# Tuning an antibody against a molybdopterin synthase sulfur carrier subunit

The target, from an unclassified Spirochaetota bacterium: MKITIKTFASLRDAAGFDEKEIIVPEGITIDEVVRRLSVSFEGLAARKGSLLYAVNEEYARPDTVLAEGDILAMFPPVSGG

The starting antibody Fv: VH: EVQLVESGGSVVQPGRALRLSCAASGISLSNYFLYWVRQAPGKGLEWLGYIFSEGGNIYYADSVKGRFTISRDNSKNTLYLQMNSLRIEDTAVYYCAKEFPSENSSFFAMDVWGQGTTVTVSS VL: QSVLTQPRSVSGSPGQSVTISCTGTSSDGGRFSFVSWYQQHPGKAPKFMIYDDSNRPSGVPDRFSGSKSGNTASLIISGLQAEDEADYYCSSVGSSNTIVFGGGTQLTVL

Predicted complex (target, then binder):
Amino acid sequence: MKITIKTFASLRDAAGFDEKEIIVPEGITIDEVVRRLSVSFEGLAARKGSLLYAVNEEYARPDTVLAEGDILAMFPPVSGG
Amino acid sequence: EVQLVESGGSVVQPGRALRLSCAASGISLSNYFLYWVRQAPGKGLEWLGYIFSEGGNIYYADSVKGRFTISRDNSKNTLYLQMNSLRIEDTAVYYCAKEFPSENSSFFAMDVWGQGTTVTVSS
Amino acid sequence: QSVLTQPRSVSGSPGQSVTISCTGTSSDGGRFSFVSWYQQHPGKAPKFMIYDDSNRPSGVPDRFSGSKSGNTASLIISGLQAEDEADYYCSSVGSSNTIVFGGGTQLTVL
């Protein structure tokens, strides 16, 4: 299935892309996608444990299952206590 | 050096069960999908199934669905194949393989293969 | 069950080029995609040669190339050498998260 990955804020520079379409198996979770992107994008690997996620503009947990055509947004953490 | 080593192949009678293992060295398997592929004597490669990195999702070929179970233990860096109700046609060399994740189309290529373990099912 | 069609055998002389074809069907919603190629010498495990239709992994000589047009993928081996004598398998994505292999092609060098 095809999904779109979007990076925001400082994560754009760290990852080296703003937006990217990738092909993944059905039933994949956000966590699995991030794990795979971390292999290809070294700047993303350094930050993967601290990222925030949205699917189709709604907050999502790492165990969220993705569907065909989903847009996965990835954000760096908000600083603060 | 990344290596995969299968073990557990033997000669068994039809209807018996057998468990294969695939141990990795030189890499942590925890980030990769893992595959089982078999090759009957003088025949081609047959994909049997794969398992996601966290072990939550598993997909099987129709020829083995319901009889074979794939599992993994990431803490032991090991992949398993439980084969139940073995048939003569299950006689083959069994390979494990690791996913090659590409930028655009990961999950479907197998870059590192083990040397195989032989299962013979005969009466 | 989906099957990829390969010629049973092909042959060539040292220094020549050969092409091994791999044909699938797209009747099941584009299942012939992300073609990979594997080389297997007798008694050995398969070796990863081509992925995503045309990409070479590190360490594979550039005389091996892949292409895909429509429902046919091709492995092209130029400057044929004796060590290229082996079986070659294509693979693609099948239905519902499955993977399928072709039947294999035996390449004979001279």

The site spans a helical stretch of the target from Asp31 to Ser40, a strand from Lys20 to Val24, the Pro25 to Ile28 loop, and nearby Phe41 and Lys48. Antibody residues are labelled VH or VL and numbered sequentially along each chain; unlabelled residues belong to the target.

Each round is compared with the parent sequence, the best design so far. All structures and effects come from computation, with no experimental measurement.

## Round 1: VH p.Glu103Arg

Arginine replaces a CDR-H3 glutamate that only grazes target Lys20, Ile22, Ser40 and Phe41. Predicted affinity increases, and the mutation is kept. VH Arg103 lies against Ser40 and Phe41 and hydrogen-bonds to the Ser40 backbone, while VH Pro101 also gains a backbone bond with Ser40. Arginine's reach probably helps anchor the loop at the helix's end.

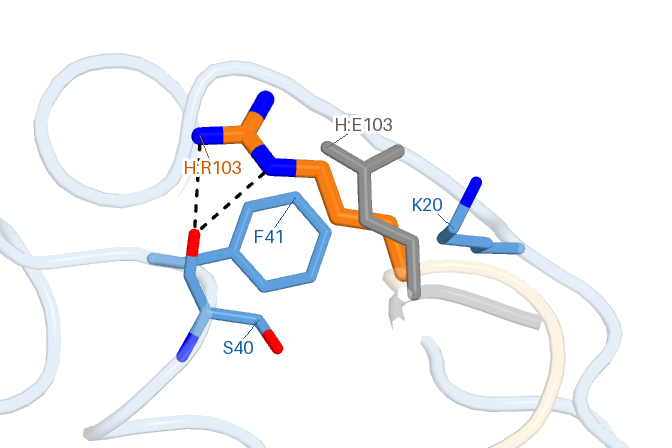
VH p.Glu103Arg with target Lys20, Ser40 and Phe41; close-ups show the old side chain gray, the new orange and target residues blue. Only one of the repeated predictions is pictured each time, with dashes for its possible hydrogen bonds; some don't hold up in repeat predictions, and the text doesn't count them.

## Round 2: VH p.Asn104Gly

The neighbouring asparagine, which hydrogen-bonds to target Lys20, becomes glycine. The result is a predicted loss, so the parent sequence stands. Glycine merely brushes Ile22, and the missing Lys20 bond may be the cost in this setting.

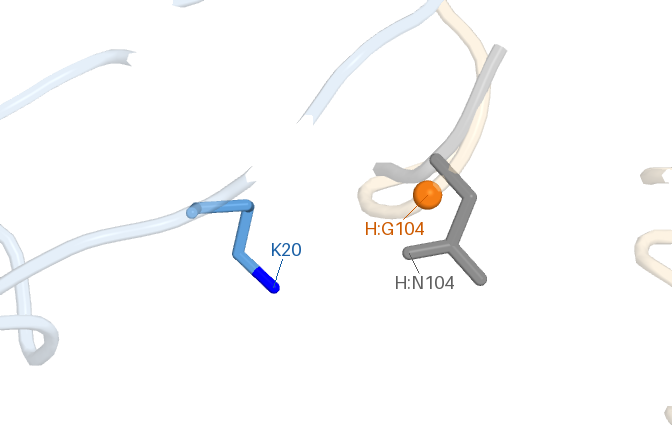
VH p.Asn104Gly beside target Lys20.

## Round 3: VL p.Gly30Arg

This CDR-L1 glycine, with no steady target contact, becomes arginine. Predicted affinity is essentially unchanged, and the mutation is dropped. Arginine finds no lasting partner either.

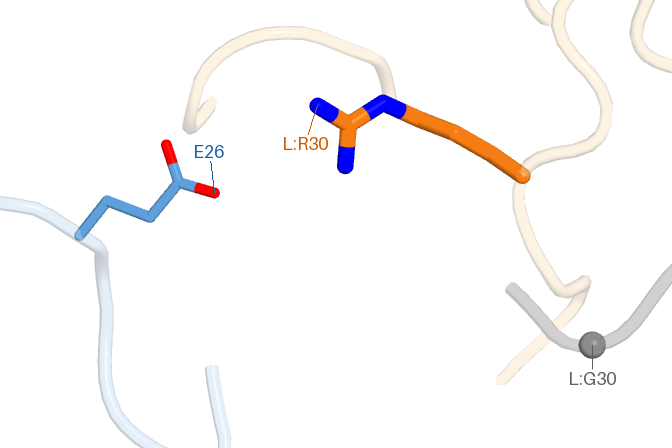
VL p.Gly30Arg near target Glu26, with the old binder laid onto the new pose.

## Round 4: VH p.Ser53Tyr/p.Ser102Glu/p.Phe107Ser

Three residues change together. VH Ser53 hydrogen-bonds to target Glu32, VH Ser102 skims Ser40, and VH Phe107 rests on Val24 and Pro25. The variant is far inferior by the score and is discarded. It has no reliable modelled placement, and the three effects cannot be separated.

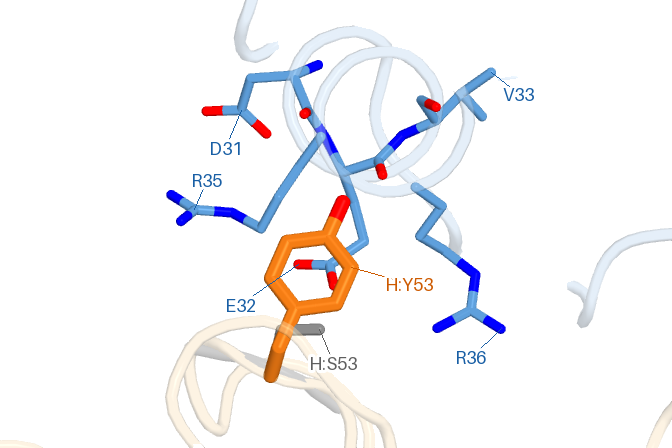
VH p.Ser53Tyr with target Asp31, Glu32, Val33, Arg35 and Arg36, overlaid on the earlier pose.

## Round 5: VH p.Phe33Met

Methionine replaces a CDR-H1 ring that sits against target Pro25 and Arg36. Predicted affinity decreases sharply, leaving no trustworthy binding geometry, and phenylalanine stays. A flat, rigid ring probably bridges the target's loop and helix better than a flexible chain does.

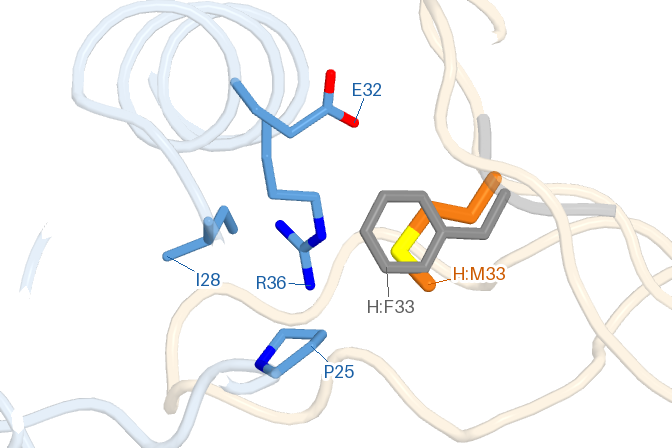
VH p.Phe33Met among target Pro25, Ile28, Glu32 and Arg36.

## Round 6: VH p.Tyr32Leu/p.Glu54Tyr/p.Asn104Ile

Before these mutations, VH Tyr32 covers target Val39, VH Glu54 forms a salt bridge with Arg35, and VH Asn104 bonds to Lys20. A large predicted loss rules the combination out. The complex becomes too uncertain to interpret, and no single mutation can be blamed.

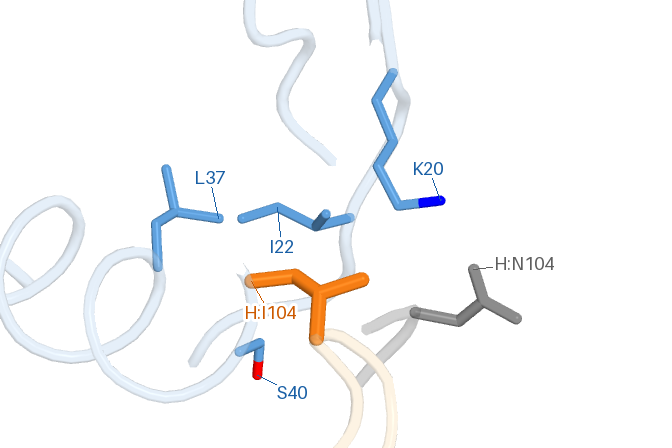
VH p.Asn104Ile with target Lys20, Ile22, Leu37 and Ser40, overlaid on the earlier pose.

## Round 7: VH p.Glu99Asp

The CDR-H3 glutamate that pairs with target Arg36 is shortened by one carbon. This variant is superior by the score and becomes the parent sequence. The salt bridge survives, the VH Ser30 backbone bonds to Arg35, and VH Ser105 meets Ile22. A few contacts disappear, including the bond from VH Asn104 to Lys20. The shorter acid may let the loops settle more favorably around the same charge pair.

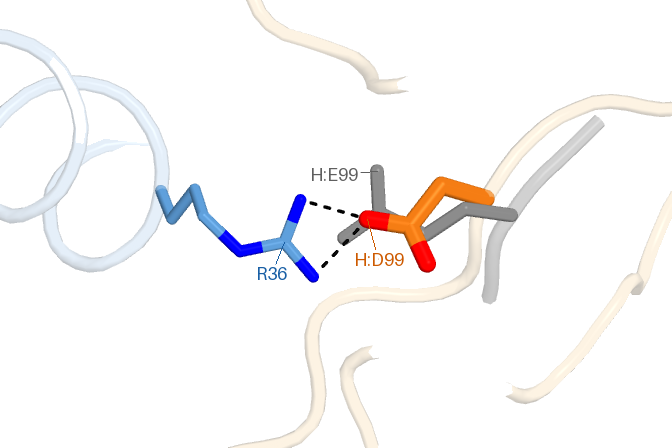
VH p.Glu99Asp beside target Arg36.

## Round 8: VH p.Tyr32Pro/p.Tyr59Gln and VL p.Phe34Arg

Three aromatics are exchanged: VH Tyr32 on target Val39, VH Tyr59 bonded to the Glu26 backbone, and VL Phe34 on Ile23. Predicted affinity decreases steeply, and none is kept. No dependable pose emerges. Proline could distort CDR-H1 and arginine is an awkward partner for isoleucine, but neither is tested alone.

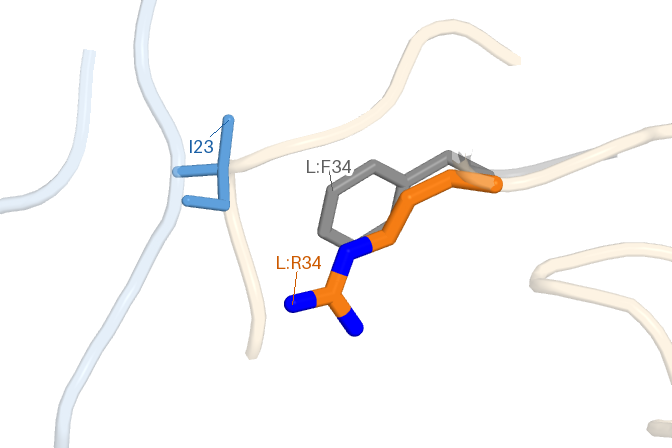
VL p.Phe34Arg with target Ile23, overlaid on the earlier pose.

## Round 9: VH p.Ser106Asp

Aspartate replaces a serine at the fringe of target Arg36. The variant is inferior by the score, so serine remains. VH Asp106 makes a backbone hydrogen bond with Arg36 but no salt bridge. The contacts do not explain the loss, though an unpaired charge may be costly here.

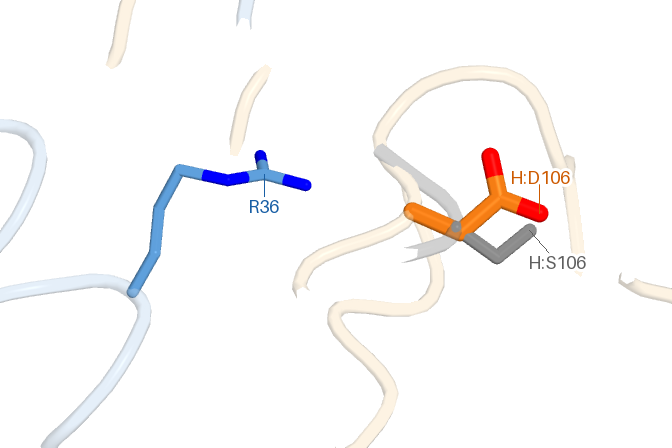
VH p.Ser106Asp beside target Arg36.

## Round 10: VH p.Asn104Glu

VH Asn104, now only in glancing contact with target Lys20, becomes glutamate. Predicted affinity holds level, and the parent sequence is retained. Glutamate stays just as loosely associated: opposite charges nearby do not guarantee a salt bridge.

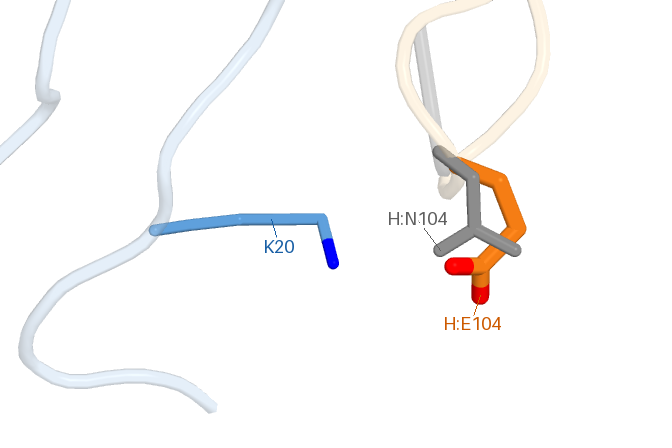
VH p.Asn104Glu near target Lys20.

## Round 11: VH p.Tyr32Thr

Here the tyrosine covering target Val39 changes alone, to threonine. The predicted loss is large, with no credible docked arrangement, so tyrosine stays. Its broad ring may both shield Val39 and support CDR-H1, which would also fit the losses in rounds 6 and 8.

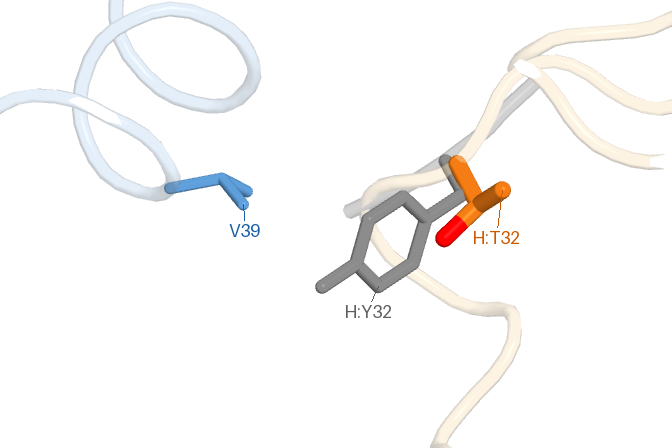
VH p.Tyr32Thr beside target Val39.

## Round 12: VH p.Tyr59Val

Valine replaces the CDR-H2 tyrosine that hydrogen-bonds to the target's Glu26 backbone. There is no clear predicted gain or loss, and valine is not adopted. It makes no steady contact, and VH Ser53 loses its bonds to Glu32, while VH Asn31 gains packing against Arg35. The tyrosine's bond appears dispensable.

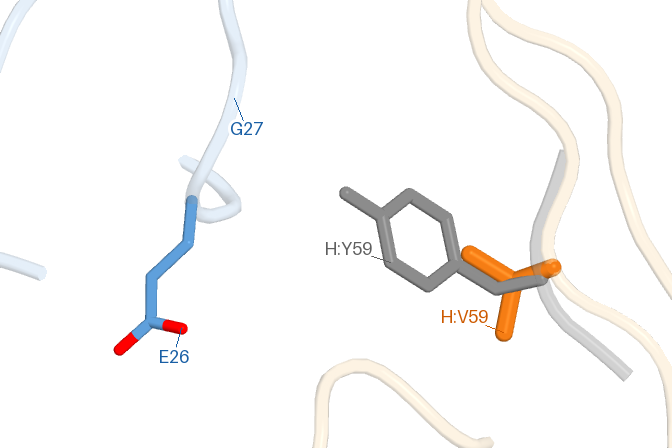
VH p.Tyr59Val near target Glu26 and Gly27.

## Round 13: VL p.Phe34Met

The phenylalanine resting on target Ile23 becomes methionine. The two designs are about equal by the score, so the parent sequence continues. Methionine also covers Ile23, suggesting that this spot accepts a nonpolar side chain without a ring.

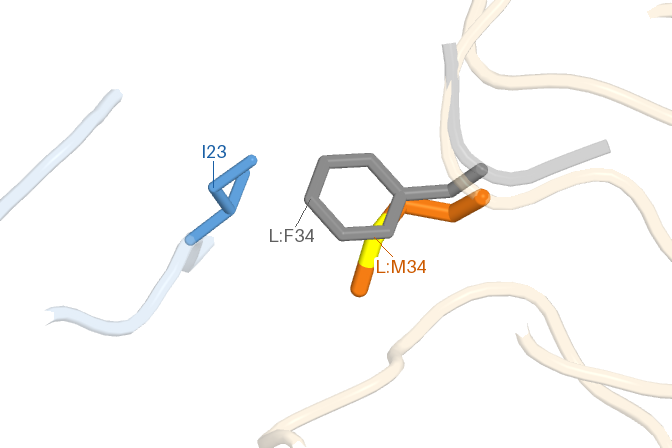
VL p.Phe34Met against target Ile23.

## Round 14: VH p.Tyr32Lys/p.Phe33Leu/p.Arg103Tyr

These mutations replace the rings on target Val39 and on Pro25 and Arg36, plus the arginine holding Ser40 and Phe41. A large predicted loss follows, and the set is rejected. No convincing pose remains. Both CDR-H1 positions are sensitive individually, so little can be inferred about VH Tyr103.

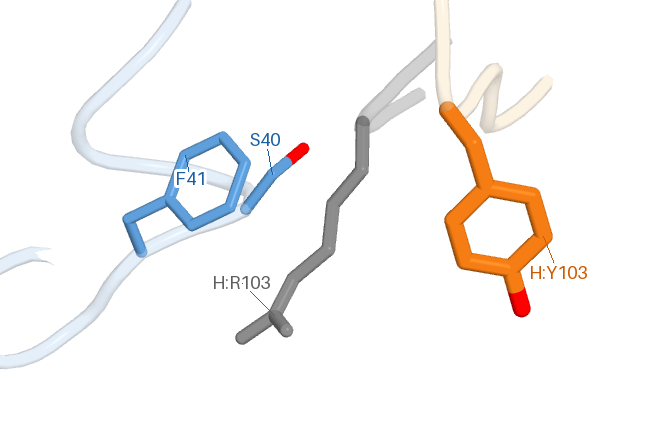
VH p.Arg103Tyr with target Ser40 and Phe41, overlaid on the earlier pose.

## Round 15: VH p.Glu54Leu/p.Asn57Arg/p.Asn104Gly

VH Glu54 forms a salt bridge with target Arg35 but also sits near the like charge of Asp31. VH Asn57 and VH Asn104 only skim Gly27 and Lys20, respectively. With all three replaced, predicted affinity increases, giving a new parent sequence.

VH Leu54 lies across Asp31, Glu32 and Arg35, keeping the backbone bond to Glu32. VH Arg57 just brushes Glu26 and Gly27, and VH Gly104 makes a backbone bond with Arg36. Elsewhere, VH Phe33 reaches Ile28, while VH Ser53 lets go of Glu32.

Relieving repulsion may outweigh losing the salt bridge, but the credit belongs to the trio. Unlike in round 2, glycine has no Lys20 bond to forfeit.

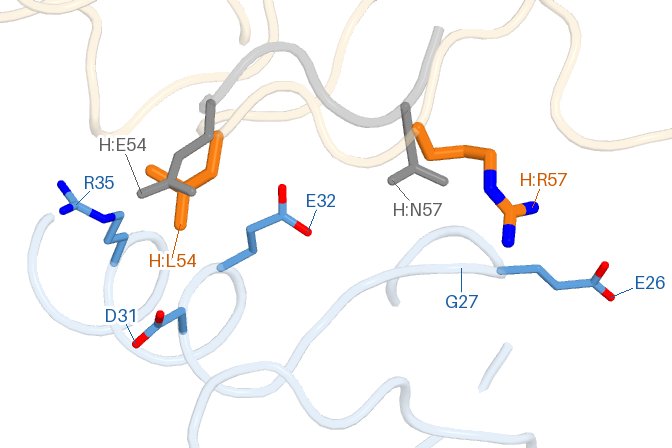
VH p.Glu54Leu/p.Asn57Arg with target Glu26, Gly27, Asp31, Glu32 and Arg35.

## Round 16: VL p.Gly30Arg

VL Gly30, still without a steady target contact, becomes arginine in the updated background. Predicted affinity stays about the same, and glycine is retained. Arginine again engages nothing consistently, probably because it lies outside the interface.

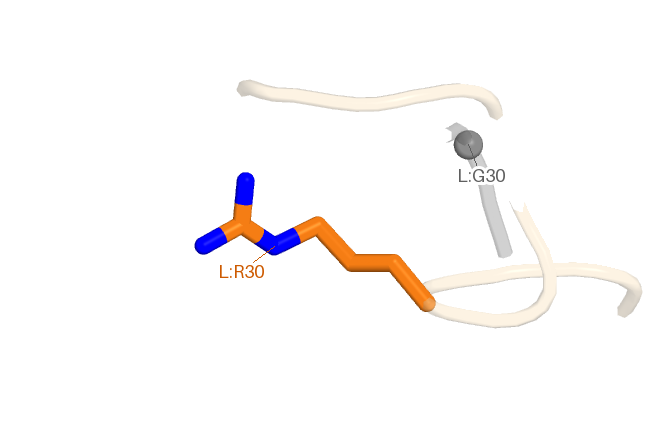
VL p.Gly30Arg, with the old binder laid onto the new pose and no target residue close enough to draw.

## Round 17: VH p.Phe52Val

Valine replaces a CDR-H2 ring that spans target Pro25, Gly27, Ile28 and Glu32. Predicted affinity decreases, and the mutation is set aside. Of those four, valine reaches only Glu32. VH Tyr50 picks up Pro25, but VH Arg103 loses its Ser40 bond. The ring's coverage seems hard to replace.

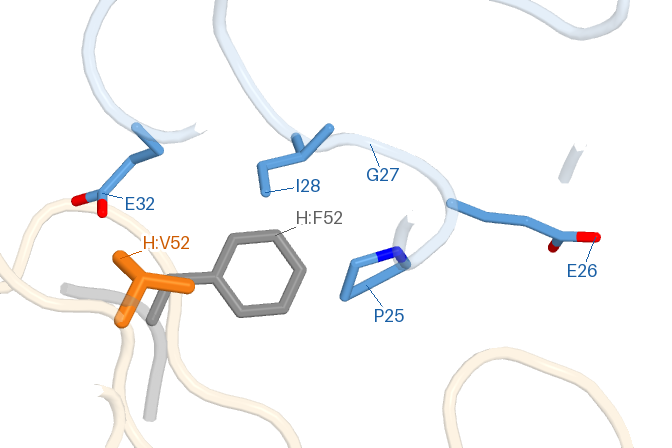
VH p.Phe52Val with target Pro25 to Ile28 and Glu32.

## Round 18: VH p.Phe52Ile

The same ring, with the same four partners, becomes isoleucine. This variant is far inferior by the score and is not kept. Isoleucine also retains only Glu32, and the antibody shifts on the target. Being larger than valine does not help, so a flat shape probably matters more than hydrophobicity alone.

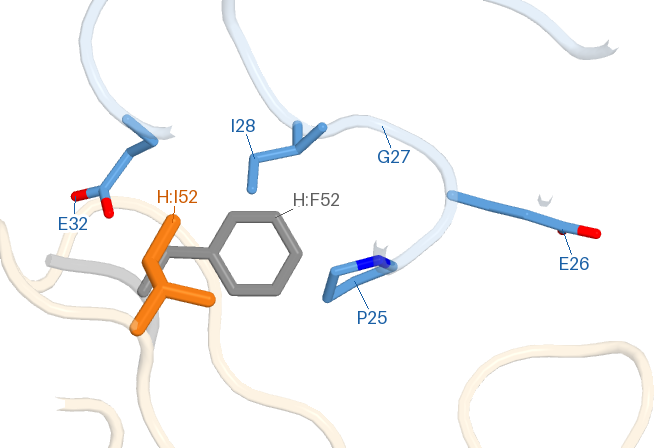
VH p.Phe52Ile with target Pro25 to Ile28 and Glu32.

## What this target wants

The best design comes from round 15 and carries VH p.Glu54Leu/p.Asn57Arg/p.Glu99Asp/p.Glu103Arg/p.Asn104Gly. It is far superior to the start by the score, with moderate confidence in its predicted interface.

Its sequence: VH: EVQLVESGGSVVQPGRALRLSCAASGISLSNYFLYWVRQAPGKGLEWLGYIFSLGGRIYYADSVKGRFTISRDNSKNTLYLQMNSLRIEDTAVYYCAKDFPSRGSSFFAMDVWGQGTTVTVSS VL: QSVLTQPRSVSGSPGQSVTISCTGTSSDGGRFSFVSWYQQHPGKAPKFMIYDDSNRPSGVPDRFSGSKSGNTASLIISGLQAEDEADYYCSSVGSSNTIVFGGGTQLTVL

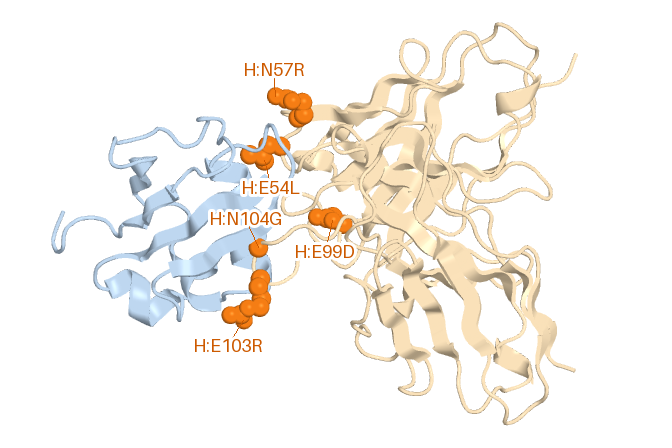
The final complex, with the target pale blue, the binder pale orange and side chains that differ from the start as orange spheres.

The predictions favor three aromatic anchors: VH Tyr32 on target Val39, VH Phe33 across Pro25, Ile28 and Arg36, and VH Phe52 between the Pro25 loop and Glu32. In CDR-H3, they favor a short acid at VH 99 to pair with Arg36, and arginine at VH 103 to reach Ser40 and Phe41.

Leucine at VH 54, arginine at VH 57 and glycine at VH 104 are supported only as a set. VL 34 accepts either phenylalanine or methionine against Ile23, while VH 59 and VL 30 tolerate the changes tested alone.

The predictions argue against trading the three anchor rings for nonaromatic side chains or placing aspartate at VH 106. Adding a charge merely because an opposite one is nearby brings no dependable predicted gain.